Mutating a minibinder against an antitoxin SocA-like Panacea domain

The target was an antitoxin SocA-like Panacea domain-containing protein from Cyanophyceae.

Target sequence: MSDLKSIIKYIVSRYPKKTKLSKIRLIKIIYLADWRSAIVRGKQITSIKWKFGDCGLEPDVNIELPEKKDFGFLVEHLSLSQEDKEVLDHAMKTSAEKNWAEFVSIVYSTYPILNQNSSEAKEFDLIQLANLYKDMKNEQMQRDKTLFDTDFGIRLE

Starting binder sequence: DDDDDDDEEIEIILDNFKRILSSLGVSSSLRNKLAKKFKKKLKKENKKSARKLFKKLLSGKKVSKKLIIALLKDLFDDDDEDVKKVIKEIQ

Modelled complex:
Amino acid sequence: MSDLKSIIKYIVSRYPKKTKLSKIRLIKIIYLADWRSAIVRGKQITSIKWKFGDCGLEPDVNIELPEKKDFGFLVEHLSLSQEDKEVLDHAMKTSAEKNWAEFVSIVYSTYPILNQNSSEAKEFDLIQLANLYKDMKNEQMQRDKTLFDTDFGIRLE
Amino acid sequence: DDDDDDDEEIEIILDNFKRILSSLGVSSSLRNKLAKKFKKKLKKENKKSARKLFKKLLSGKKVSKKLIIALLKDLFDDDDEDVKKVIKEIQ
């Protein structure tokens, strides 16, 4: 697991459209990286306990966008594994290539959020949810491989 | 991408959006106003892939009040008076 401060510094330093990076976009990028890491690697890159509460997607820690003067950090000095960088780069690319409404639709279509049916806000067990998503995907891919987006665990049907 | 195809898909999304708001008690006047604002976002900014995702997201019978409120807060300005009124009517 990587230090959240290092992850935030990595994102703000490498995000292609720095003037378009907001706090709410930053939070969603980190969520998608955690979710993709759960699918691909069986673990989160952060220790954040995510839930879908009254204000939507909620991390259990305060995530703030650093001041713009801090956006130029030298990323090679950050203690991040190559595997953590890969899921962060993927999430950042997805965010930067999509307009806001499109990016929001991707986040809300991820299995943890769509699988949330309870009126009570509960912490996502992203590892368990990733295993459930993979089991469901494998069962249904015997019939139709186009039902699922493999990048972020989105069921397209 | 043909304007006729885009318009048809957008109208499906808007119909589902209004149906959900209606089921949550939002007045016809307010849900029509919000649908007009959402239409502008769908036409101006979205690619076909985003429209497919919204179509799927809003076509489900399991679209919760919590999800709609969060979506409205993410998609629209915090100080939009029509959005504020809709969220109050849902709550």

All structures and mutational effects here were computed by comparing predicted interfaces, and none was measured.

The first mutant, L53F with K66E, was predicted to weaken binding relative to the starting design, the initial incumbent. Binder L53, in helix 3, had rested against target S105 and I106, while K66, in helix 4, had hydrogen-bonded to the backbone of target F52 and S119. The mutant could not be placed reliably, so neither the added bulk nor the charge reversal could be singled out.

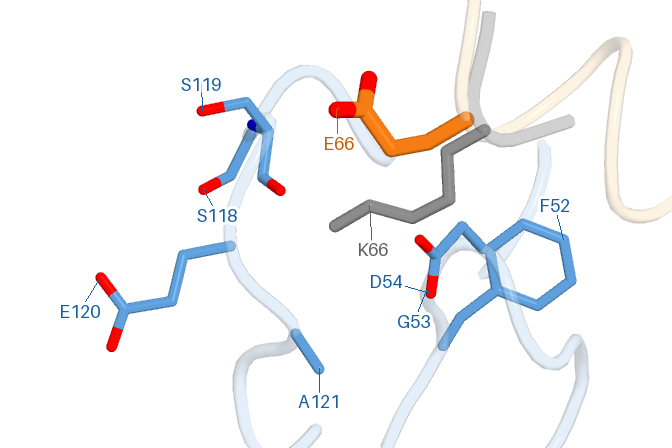
K66E near target F52, G53 and S119, with the old side chain gray, the new one orange and target residues blue. In every panel, a dashed line is a polar contact in that particular model; a bond that most other predictions lack is treated as absent in the text.

Pairing L53F with K56G also made the modelled interaction weaker. Binder K56, in helix 3, had lain along target R155, L156 and E157, bonding to the E157 backbone. Glycine has no side chain for such contacts and tends to loosen helices, but the pose was uncertain, and the phenylalanine was an equally plausible cause.

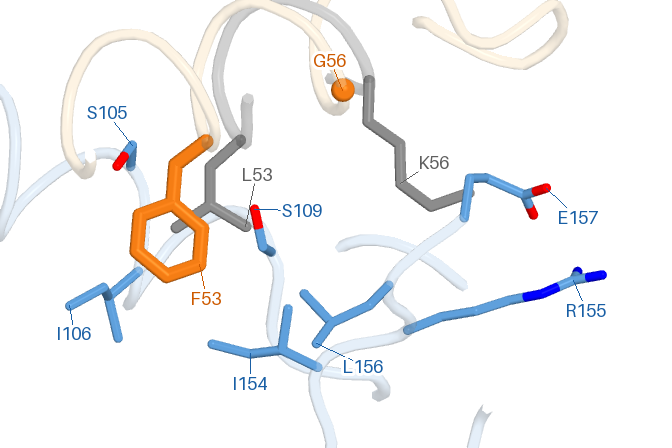
L53F and K56G beside target S105, I106 and R155 to E157.

N46T with F54S was predicted to weaken binding greatly. The binder's loop residue N46 had made no lasting contact, whereas F54, in helix 3, had covered target A101 and S105. Losing that ring seemed the likelier cause, though no dependable pose emerged to support the inference.

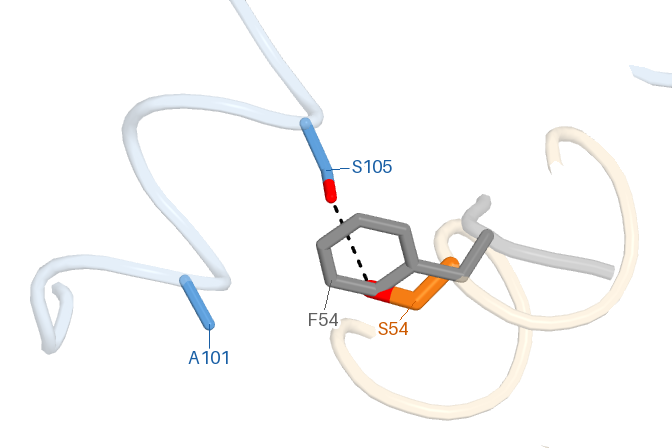
F54S beside target A101 and S105.

With L67V and L75M, both in helix 4, the modelled interaction got weaker. Binder L67 had leaned on target Y108, and L75 on A101 and V104. Both replacements were hydrophobic, suggesting that shape mattered as well, although the mutant's position remained unresolved.

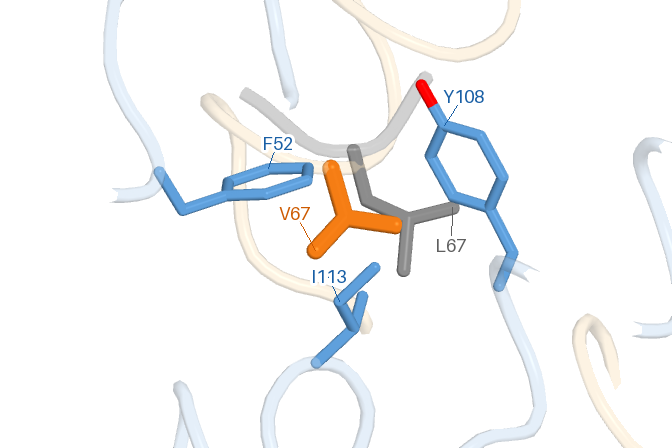
L67V near target F52, Y108 and I113.

K56N with D74T sharply weakened predicted binding. Binder D74, in helix 4, had formed a salt bridge with target K28 and hydrogen bonds with W100 and Y108. Threonine cannot supply that charge, and asparagine has less reach than K56 had along the target's C-terminus. Either loss could have mattered, and the new contacts were uncertain.

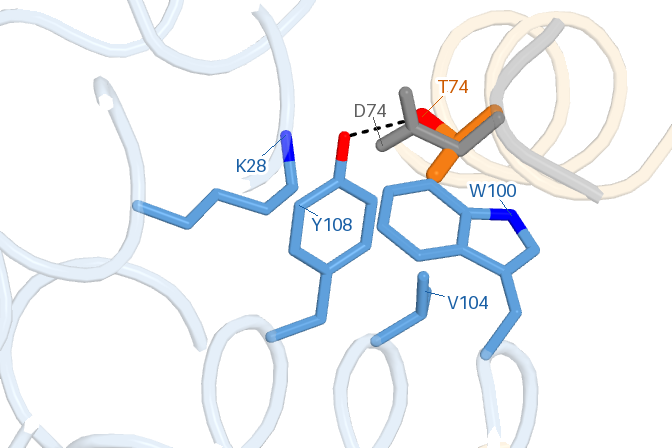
D74T among target K28, W100, V104 and Y108.

The modelled interaction became much weaker with F54Y and L71K. One mutation added a hydroxyl to the ring facing target A101 and S105, and the other put a charge where helix 4 had met target Y108. Burying polar groups without partners is costly, a possible explanation that the unreliable pose could not confirm.

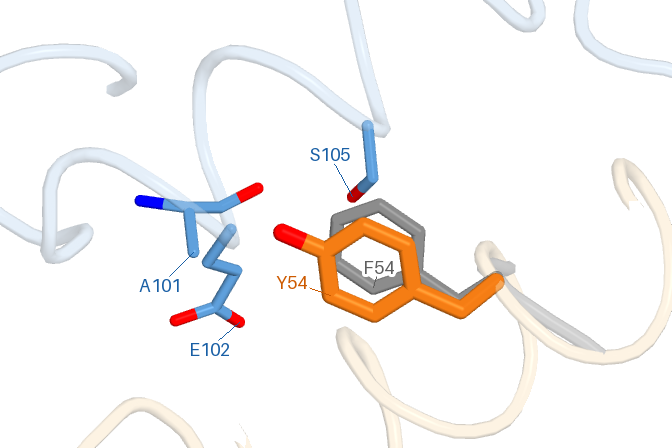
F54Y, laid onto the earlier design's pose, near target A101, E102 and S105.

K62H with A70M was predicted to bind far more weakly. The binder's loop residue K62 had only grazed target N117, but A70, in helix 4, had nestled against target F52 and Y108. Methionine may have been too large for that spot, though the mutant found no trustworthy placement.

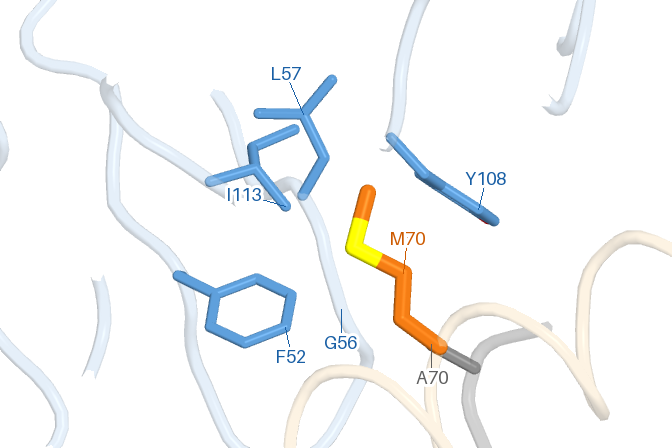
A70M near target F52, Y108 and I113.

L53S with K62D left predicted binding about the same, and the starting design remained the incumbent. Serine still touched target S105 but gave up I106, aspartate lost the faint contact with target N117, and binder K56 stopped resting against target E157. Apparently a large hydrophobic side chain was not essential at position 53.

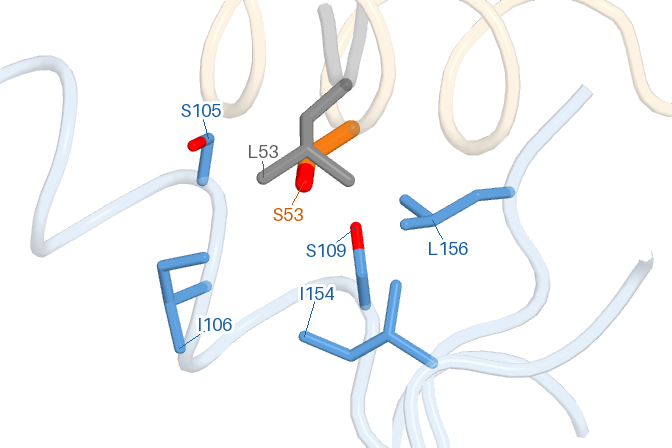
L53S beside target S105, I106 and S109.

E45M with K47E, in the loop before helix 3, made the modelled interaction much stronger, and this mutant became the incumbent. Binder E45 had touched target N99; methionine instead lay against A101 and E102. Binder K47 had only brushed target E102; glutamate formed a salt bridge with target K98 and a backbone hydrogen bond with E102, despite the latter's like charge. The backbones of binder K44 and N46 also gained bonds to target N99 and E102, respectively. The whole loop seemed better seated, though neither mutation was tested alone.

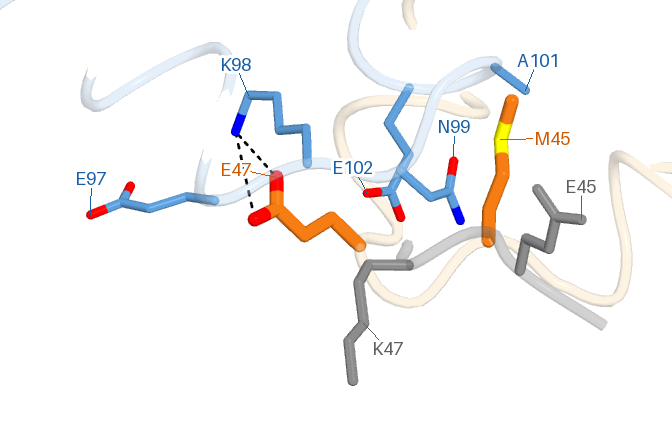
E45M and K47E beside target K98, N99, A101 and E102.

Against this new incumbent, M45N with N46K was predicted to weaken binding substantially. Asparagine kept the contact with target E102 but lost A101, while lysine preserved the backbone bond that position 46 made to E102. Farther away, binder K66 and L71 lost hydrogen bonds to target E120 and Y108. Methionine's fit may have helped hold the wider interface in register.

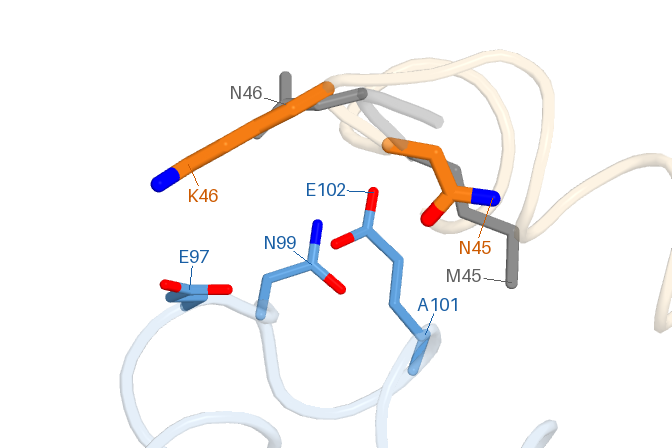
M45N and N46K near target N99, A101 and E102.

A large drop in predicted binding followed L53P with L67Q. Proline retained target S105 and S109 but lost I106 and I154, while glutamine left target Y108 for F52 and a bond to the I113 backbone. Since serine had been tolerated at position 53, proline's tendency to distort helices, or the lost leucine contact with Y108, seemed a better explanation than reduced size at 53.

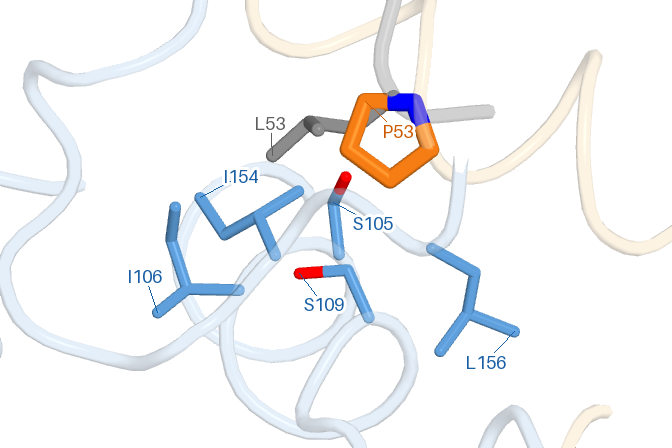
L53P near target S105, I106, S109 and I154.

E47D with A50L made little difference to the modelled interaction. The shorter aspartate lost the salt bridge to target K98 and the close approach to E102's charge, but kept the backbone bond. In helix 3, leucine extended alanine's contact with target E102 to K98 and I106. Gains and losses may have cancelled, or all may have been minor.

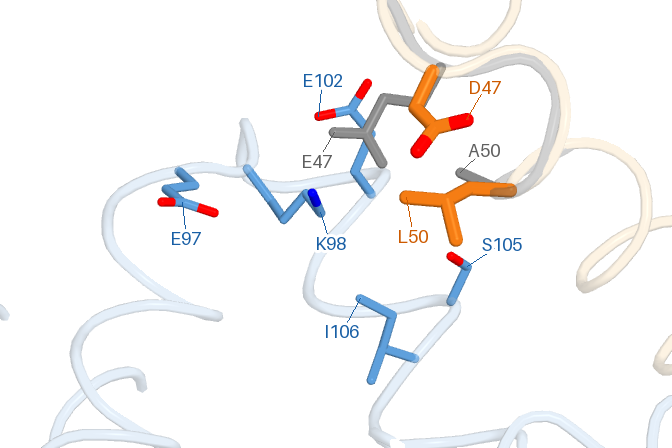
A50L and E47D near target K98, E102 and I106.

Predicted binding was essentially unchanged by E47H with K73A. Histidine replaced the salt bridge with close contact to target K98 and E102, and hydrogen-bonded to E102 through both side chain and backbone. In helix 4, alanine gave up lysine's marginal contacts with target D54 and C55. The salt bridge again looked dispensable, while the backbone bond persisted.

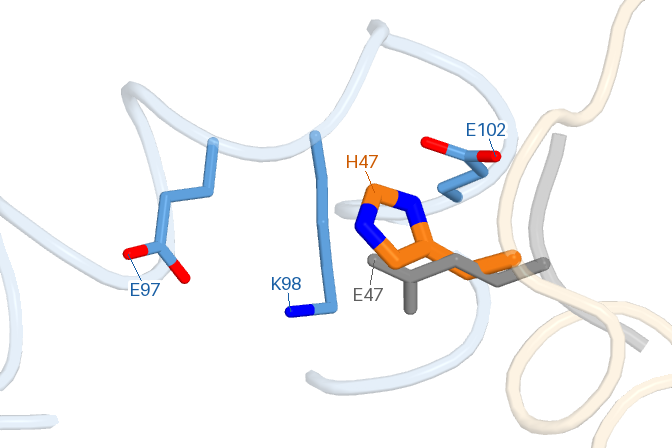
E47H beside target E97, K98 and E102.

M45F with A70Q left the modelled interaction far weaker. Phenylalanine touched target A101 and E102, as methionine had. Glutamine kept alanine's partners and added hydrogen bonds to the backbone of target D54 and G56, yet binder K66 and L71 lost their bonds to target E120 and Y108. Those same bonds had vanished in the M45N mutant, so a poorer fit at 45 was as plausible as crowding at 70.

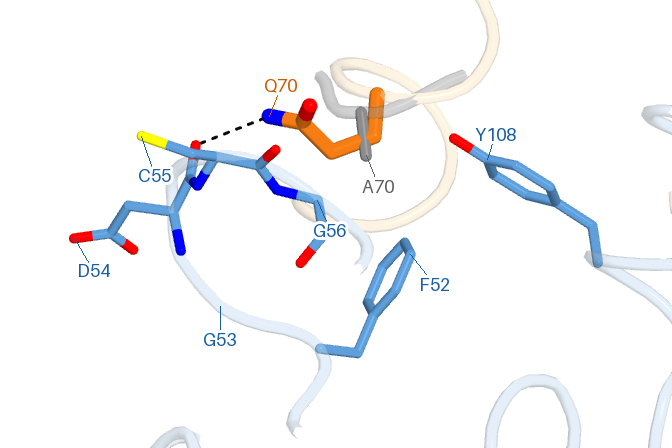
A70Q near target F52, D54, G56 and Y108.

S64H with I69R had no appreciable effect on predicted binding. Both original residues had merely skimmed the target. Histidine, in the loop before helix 4, now lay along target N117 to S119 and bonded to the S119 backbone, while arginine, within the helix, formed a salt bridge with target D54. The contacts did not explain the lack of gain, and neither mutation was kept.

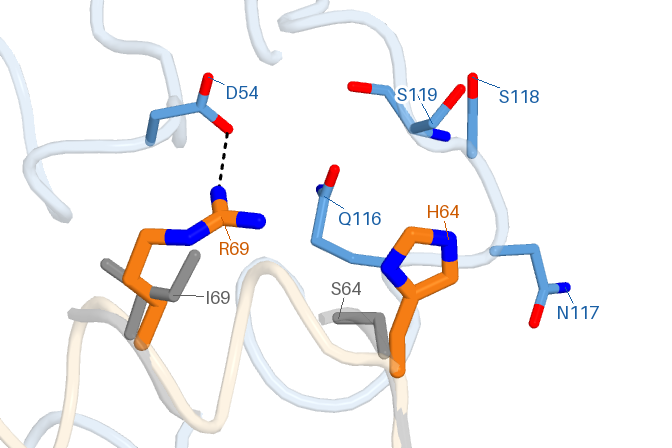
S64H and I69R near target D54 and Q116 to S119.

The modelled interaction held steady with D5E and K39R, in helices 1 and 2. Neither position had a persistent target contact before or after, and both mutations preserved charge.

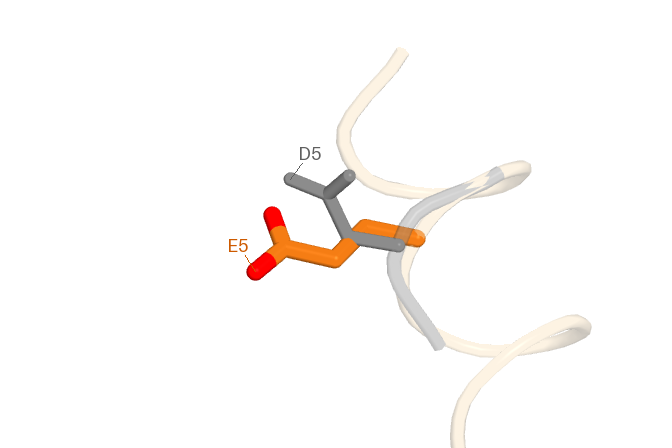
D5E, with no target residue close enough to be drawn.

G60Q with K66L was predicted to strengthen binding, and this mutant became the incumbent. Glutamine, in a loop, made only a glancing contact with target L114, where glycine had made none. Leucine surrendered lysine's hydrogen bonds to the backbone of target F52, S118 and E120, and settled against G53, D54, S119 and E120. Binder I69 also closed against target D54, and binder K56 gained a bond to the R155 backbone. An uncharged side chain may have suited this target loop better than lysine or the earlier glutamate, though G60Q could have contributed.

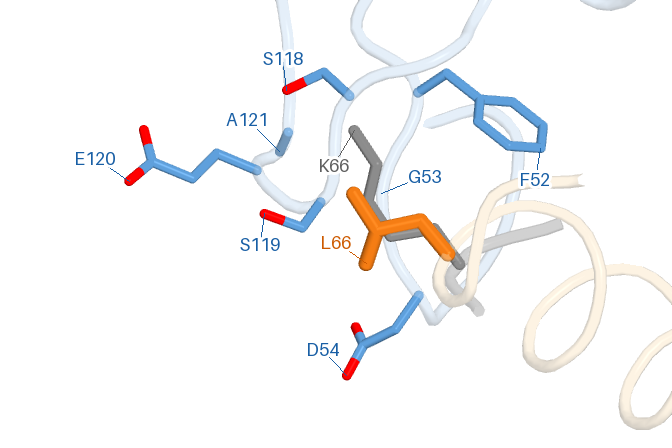
K66L near target G53, D54, S119 and E120.

The best design overall carried E45M, K47E, G60Q and K66L. Its interface was modelled with confidence, and its predicted binding was far stronger than the starting design's.

Final binder sequence: DDDDDDDEEIEIILDNFKRILSSLGVSSSLRNKLAKKFKKKLKKMNEKSARKLFKKLLSQKKVSKLLIIALLKDLFDDDDEDVKKVIKEIQ

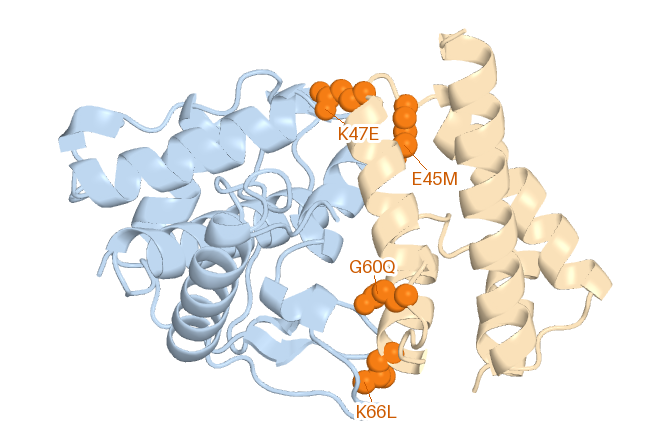
The final complex, with the target pale blue, the binder pale orange and side chains that differ from the start as orange spheres.

The predictions favored a binder that covered the target's helical face from W100 to S109. That meant hydrophobic L67 and L71 and a small A70 around target Y108, L75 against A101 and V104, F54 against S105, and an acidic D74 paired with target K28. At the edges, they favored a long K56 along the target's C-terminus and leucine at 66 against target G53, D54, S119 and E120. In the binder's loop, methionine at 45 fared best, alongside backbone bonds to target N99 and E102, while position 47 accepted glutamate, aspartate or histidine.

Because mutations came in pairs, these preferences remained inferences. The predictions disfavored mutants with bulk at 70, phenylalanine or proline at 53, shorter residues at 56, replacements for M45 or D74, or polar substitutions at 54, 67 and 71. Extra polar contacts at the rim, from positions 64 and 69, brought no predicted benefit.